# Mutating a minibinder against a diguanylate cyclase

Our target was a diguanylate cyclase from a Nitrospirota bacterium.

Target sequence: MFDIQTKVLKRDVFEYLLDLEIKRAMRYQYFFSLLIIEPDLQVDVHNEADIIKAIAEIISDEVRATDTIGRMGKNNFYVMLPHSETSCTITVAERIRNRVESYTFSKSNGVTKKTISIGAACFPTHSNELKNLVNNATEMMNKAKETGGNRVCLPY

Starting minibinder: LKKEIKKTKKKIYKLMKKMEELINSDDENEKKSPKKMKSLWEALQKYLRKLLKLENEFEKEEKKKKQ

Co-folded model of the target and the binder:
């Protein structure tokens, strides 16, 4: 169920819980949010595994016990925040971004600084359909990267 | 330890299925019972954390056997 390197959920388990969450939110009429997080990687990144592990630990420390984290790709994390609307979502995302920005990453040949880009989308504010919600959060993460990285983006 | 991991996974799948059944229920009492669903979600998160601890312990034991 868990990714060996990062200790967050594997993709298939996270996707099942995400599908369950949108159904819960529809049925019981509450907000939830999806974050999509990627590192702003540099050309010369030889110890990506240690960096990804540290980012996963920071994310895990900043979320609540009811929040869910999945590794959806090599350098890609999803975070699901039940009962979170846009304002709460920005607060959590900015806390994660700031912790990563402030963190000093250890490598075999010294220390380094890394940043992340975060896209977010909120149910039902930005979409009431799961595929569109994921697409919106992805577009916002790509916008964060394209506008210089180290930032959080949400749709209007 | 391996058997305890199996038991915990089975509990997690049962909780997931129970939540899915509750969401799809046409029963008016279940449809308007957010406290039951909240309790199920919290229990699920508790068992996921338990499973992570057990898998980490198993991983440590396997590394000791290689020494």
């Amino acid at each position: 169920m868990f990714d060996i390197q990062t200790k967050v959920l594997k993709r298939d388990v996270f996707e099942y819980l995400l599908d369950l969450e949108i159904k819960r939110a529809m049925r019981y009429q509450y907000f939830f949010s999806l974050l999509i997080i990627e590192p702003d990687l540099q050309v010369d990144v030889h110890n990506e595994a240690d960096i990804i592990k540290a980012i996963a630990e920071i994310i895990s420390d900043e979320v609540r016990a009811t929040d869910t984290i999945g590794r959806m790709g090599k350098n890609n994390f999803y975070v699901m925040l039940p009962h979170s609307e846009t304002s709460c979502t920005i607060t959590v995302a900015e806390r994660i971004r700031n912790r990563v920005e402030s963190y000093t990453f250890s490598k075999s040949n010294g220390v380094t600084k890394k940043t992340i880009s975060i896209g977010a989308a909120c149910f039902p504010t930005h979409s009431n359909e799961l595929k569109n919600l994921v697409n919106n959060a992805t577009e916002m993460m790509n916008k964060a990267k394209e506008t210089g990285g180290n930032r959080v983006c949400l749709p209007y | 330890l391996k058997k305890e991991i199996k038991k915990t996974k089975k509990k997690i799948y049962k909780l997931m299925k129970k939540m899915e059944e509750l969401i799809n229920s046409d029963d008016e009492n279940e449809k308007k019972s957010p406290k039951k669903m909240k309790s199920l979600w919290e229990a699920l998160q508790k068992y996921l954390r338990k499973l992570l601890k057990l898998e980490n312990e198993f991983e440590k034991e396997e590394k000791k056997k290689k020494q």

Every structure and binding effect described here was a computer's prediction, with nothing measured.

## M19→K and E59→R

The predicted verdict on M19→K with E59→R was greatly reduced binding. In the starting design, our first parent sequence, M19 on helix 1 lay against target L20, and E59 on helix 2 formed a salt bridge with target K7. The mutant could not be placed reliably. Putting one positive charge beside a leucine and another opposite a lysine could explain that.

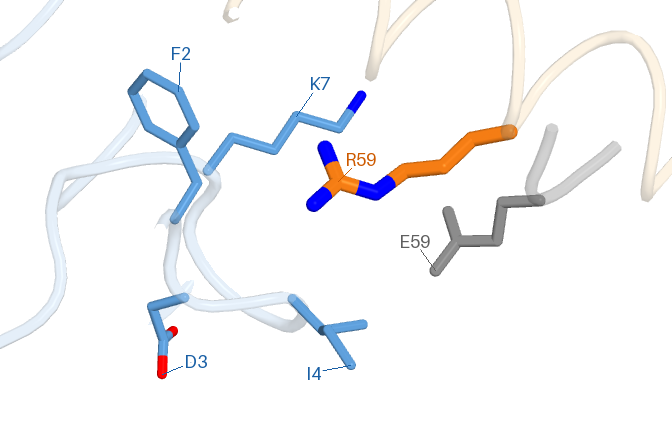
E59→R, with the old side chain gray, the new one orange, and target F2, D3, I4 and K7 blue. In every panel, a dashed line is a polar contact in that particular model; some don't hold up in repeat predictions, and the text doesn't count them.

## L52→D and E59→Q

With L52→D and E59→Q, the modelled interaction was strongly disfavoured. L52 on helix 2 had nestled against target F2 and K7, and now no convincing complex emerged. Aspartate plausibly suited the aromatic neighbour poorly, while neutral glutamine could not preserve the salt bridge.

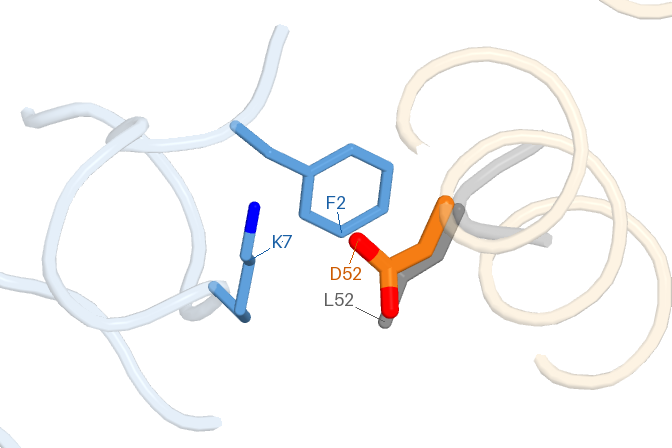
L52→D beside target F2 and K7.

## W41→L

For W41→L, the computed consequence was a large loss in complex formation. This helix 2 tryptophan had touched target L17, R24, T66 and P82 and hydrogen-bonded to the T66 backbone. Leucine only grazed R24, and binder Q45 and R49 lost their hydrogen bonds to the target too. The broad indole apparently anchored the whole neighbourhood.

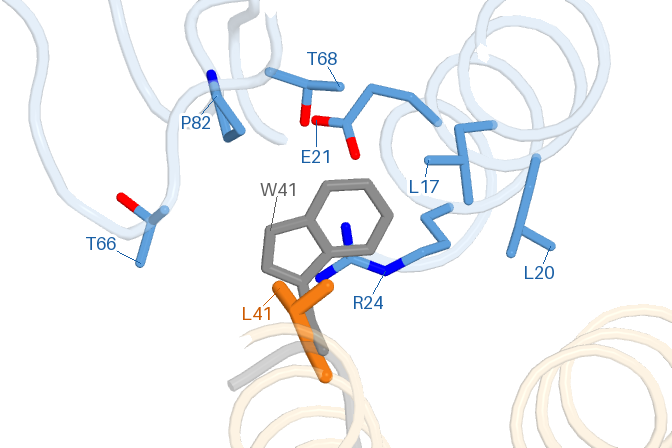
W41→L among target L17, R24, T66 and P82.

## M19→Q

What M19→Q produced was essentially unaltered predicted binding. Glutamine rested on target L20 as methionine had, suggesting that a neutral side chain of similar length sufficed. The parent sequence stayed as it was.

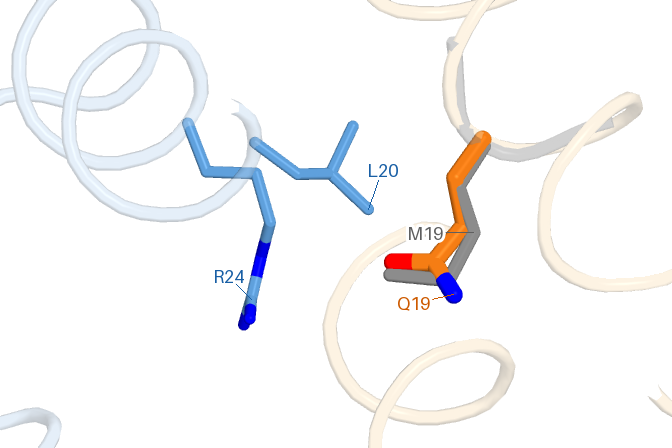
M19→Q near target L20 and R24.

## L52→F and E59→D

Together, L52→F and E59→D were expected to weaken the complex greatly. Yet phenylalanine still met target F2 and K7, and aspartate kept the salt bridge. The visible loss was between binder L48 and target F2. Perhaps the bulkier ring or shorter acid shifted the helix, but the contacts hardly explained so large a drop.

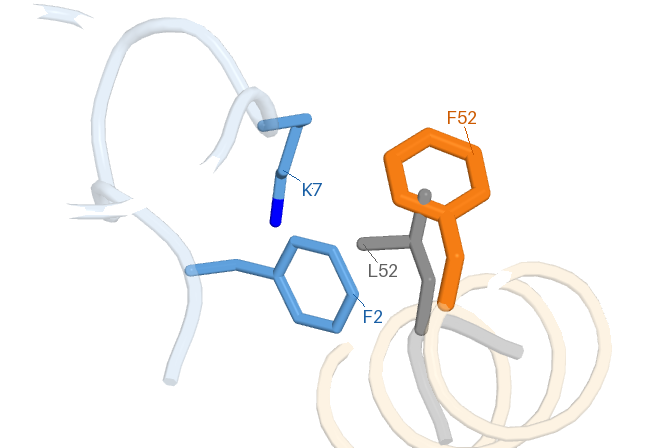
L52→F with target F2 and K7.

## E20→R and L44→I

Relative to the parent sequence, E20→R with L44→I was predicted to bind worse. On helix 1, E20 had hydrogen-bonded to target Y16. Arginine instead lay along target Y16 and L20 and paired with D19, but approached the positive K23. On helix 2, either residue at 44 merely brushed target L17.

Some packing was gained elsewhere, while binder I23 lost its packing with target R24, and binder W41 with target T66. Repulsion and this rearrangement may have outweighed the new salt bridge.

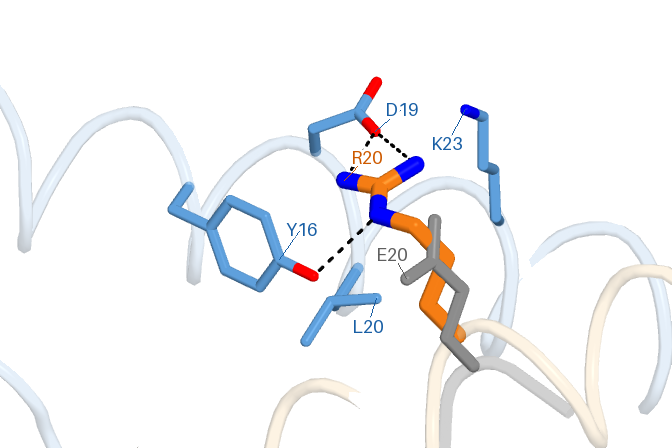
E20→R among target Y16, D19, L20 and K23.

## E42→D and L48→Y

For E42→D with L48→Y, the computed verdict was sharply reduced binding. On helix 2, E42 had scarcely reached target T66, whereas L48 had sat against target F2. Crowding by tyrosine seemed the likelier cause, though we had no trustworthy bound structure to check.

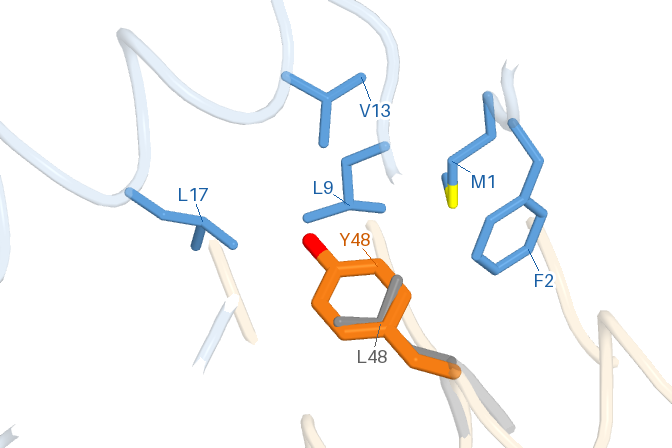
L48→Y near target M1, F2, L9, V13 and L17.

## Q45→H

In the Q45→H mutant, the predicted interaction was favoured. Glutamine on helix 2 had touched target T66 and hydrogen-bonded to T68. Histidine kept both contacts, adding packing with target A65 and a hydrogen bond to the T66 backbone. A flat, polar ring seemed well suited to these small side chains and accessible backbone groups. This mutant became the parent sequence.

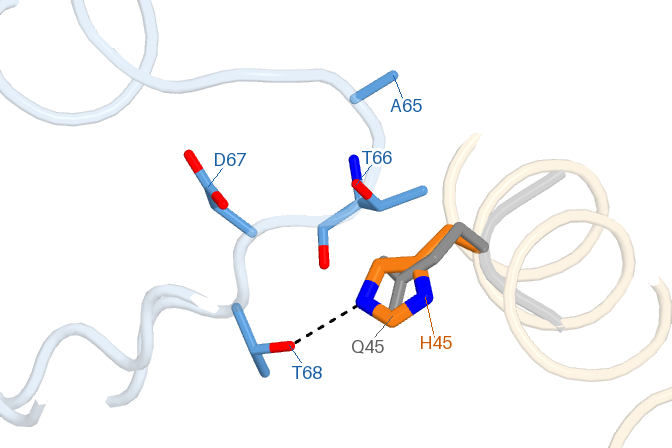
Q45→H alongside target A65, T66, D67 and T68.

## D27→A

D27→A made no appreciable difference to modelled complex formation. Both aspartate and alanine in this binder loop only skimmed target R27, so the opposite charges had probably contributed little. The mutation was not kept.

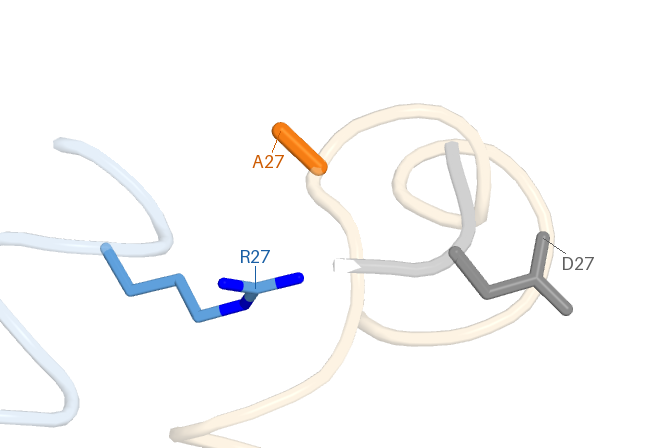
D27→A near target R27, with the old binder laid onto the new pose.

## M16→F and P34→A

What M16→F and P34→A produced was tighter predicted binding. On helix 1, phenylalanine retained methionine's contact with target Y16 and also reached L17. On helix 2, alanine sat against target Y28 as proline had, while binder S33 gained packing and a hydrogen bond with that tyrosine.

The ring may have covered more hydrophobic surface, and removing proline may have let the helix settle, but we could not divide the credit. Both mutations joined H45 in the parent sequence.

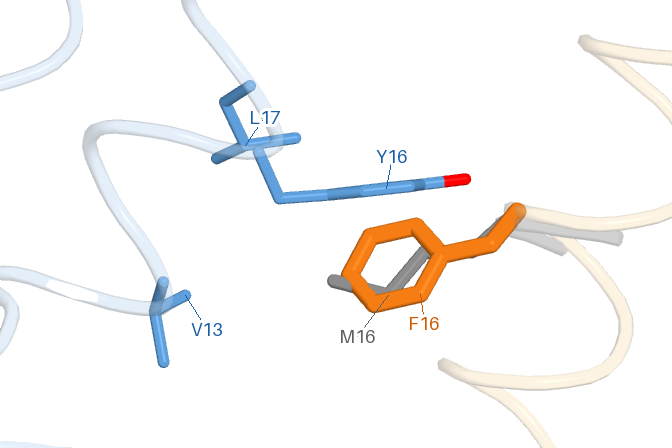
M16→F beside target V13, Y16 and L17.

## A34→F

A34→F was expected to leave the complex about as stable as before. Phenylalanine reached beyond target Y28 to Y30 and H83, so here a wider footprint brought no evident benefit. Alanine stayed.

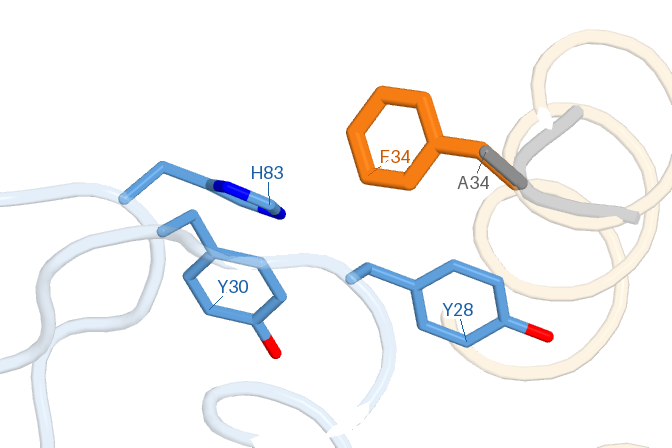
A34→F with target Y28, Y30 and H83.

## E20→D and L48→Y

Compared with the parent sequence, E20→D with L48→Y was predicted to bind far worse. No dependable arrangement was found. The shorter acid may have missed its hydrogen bond to target Y16, and tyrosine may again have crowded target F2, although neither mutation was tested alone.

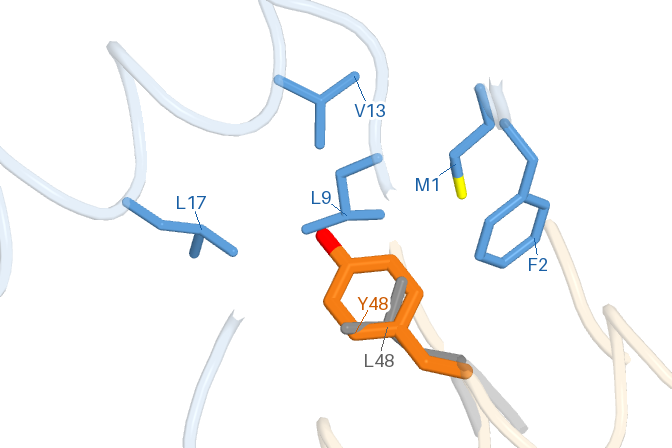
L48→Y amid target M1, F2, L9, V13 and L17.

## R49→M and E59→L

The modelled verdict on R49→M with E59→L was much poorer binding. R49 on helix 2 had hydrogen-bonded to the backbone of target A65, and E59 had paired with target K7. Hydrophobic replacements could supply neither interaction, which may be why the mutant's placement was uncertain.

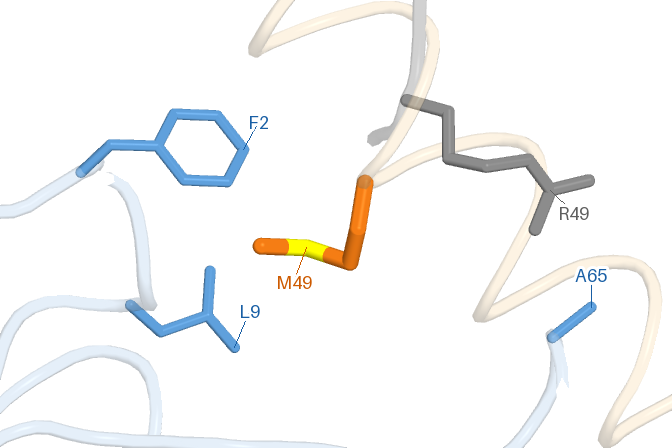
R49→M near target F2, L9 and A65, with the mutant laid onto the earlier design's pose.

## I23→V and S25→G

With I23→V and S25→G, the computed interaction was largely unaffected. Valine on helix 1 lost target L20 but held K23 and R24. Both it and the loop glycine kept backbone hydrogen bonds to target R27, which need no particular side chain. New contacts, including one from binder L22's backbone to R27, perhaps offset the loss. Neither mutation was carried forward.

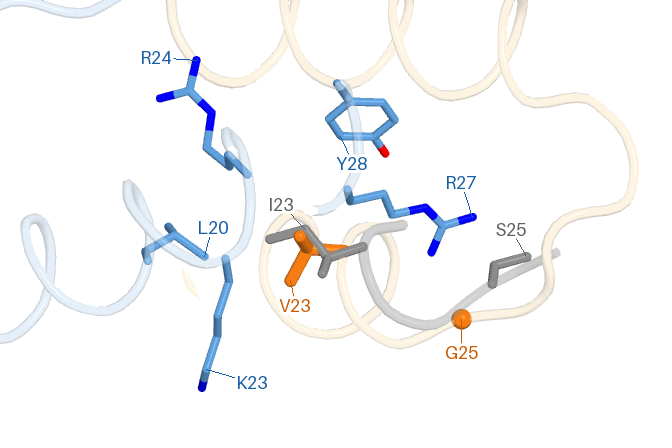
I23→V and S25→G beside target L20, K23, R24, R27 and Y28.

## D27→A in the updated parent sequence

Here the predicted consequence of D27→A was again no real difference. Aspartate had no persistent target contact, and alanine only brushed target R27. Binder L22 gained a backbone hydrogen bond to that arginine, but the parent sequence stood.

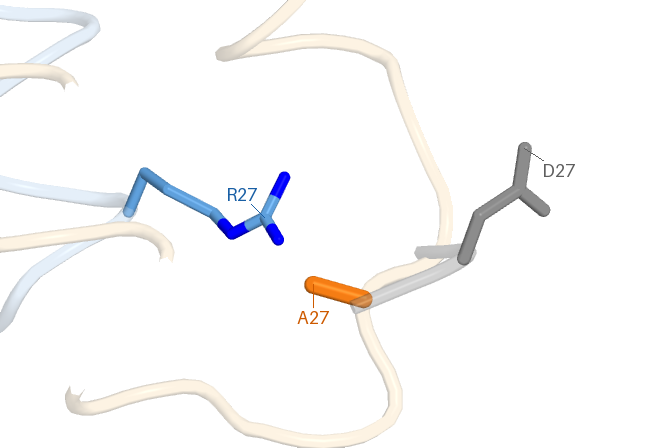
D27→A with target R27.

## K36→Y

What K36→Y produced was far weaker predicted binding. This helix 2 lysine had made no lasting contact with the target, yet the mutant yielded no credible complex. The contacts did not explain the result.

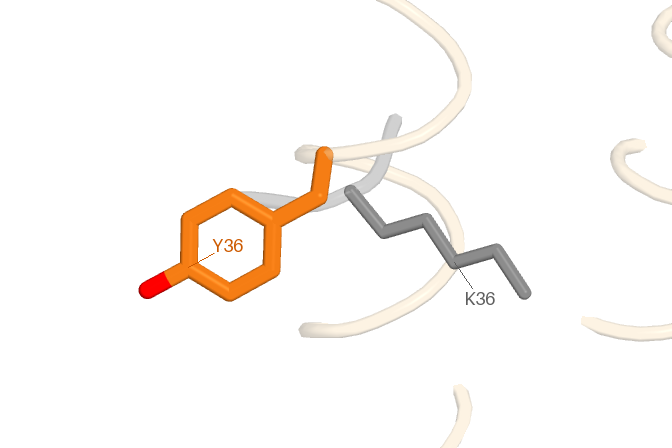
K36→Y laid onto the earlier design's pose, with no target residue close enough to draw.

## I23→M and L44→T

I23→M with L44→T was expected to weaken the complex severely, and its geometry was unresolved. I23 had fitted against target L20, K23 and R24, while L44 had hardly met target L17. Flexible methionine may have fitted less well than branched isoleucine or valine, or polar threonine may have unsettled helix 2.

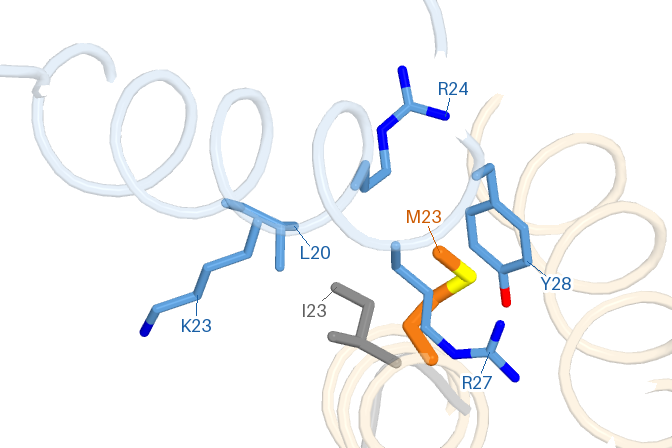
I23→M near target L20, K23, R24 and R27, with the mutant laid onto the earlier design's pose.

## The final design and what the target favoured

The best design carried M16→F, P34→A and Q45→H. It was predicted to bind far better than the start, with a confidently modelled interface.

Final sequence: LKKEIKKTKKKIYKLFKKMEELINSDDENEKKSAKKMKSLWEALHKYLRKLLKLENEFEKEEKKKKQ

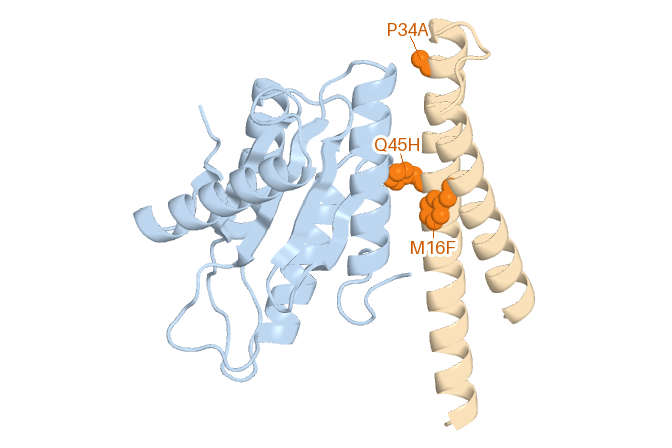
The final complex, with the target pale blue, the binder pale orange, and side chains that differ from the start as orange spheres.

So what did this target want? The predictions favoured tryptophan at binder position 41, spanning target L17, R24, T66, M80 and P82, and histidine at 45, hydrogen-bonding along target T66 to T68. They favoured binder F16 and A34 as a pair, facing target Y16 and Y28 respectively, although phenylalanine also served at 34. Methionine or glutamine suited binder position 19, and isoleucine or valine suited 23.

On the less direct evidence of double mutants, they favoured keeping binder leucines 48 and 52 against target F2, along with three polar links: binder E20 to target Y16, binder R49 to the target's A65 backbone, and binder E59 to target K7. They argued against shrinking W41 to leucine, against combinations that enlarged those leucines or altered those links, and against assuming that a residue outside the interface, such as binder K36, was free to change.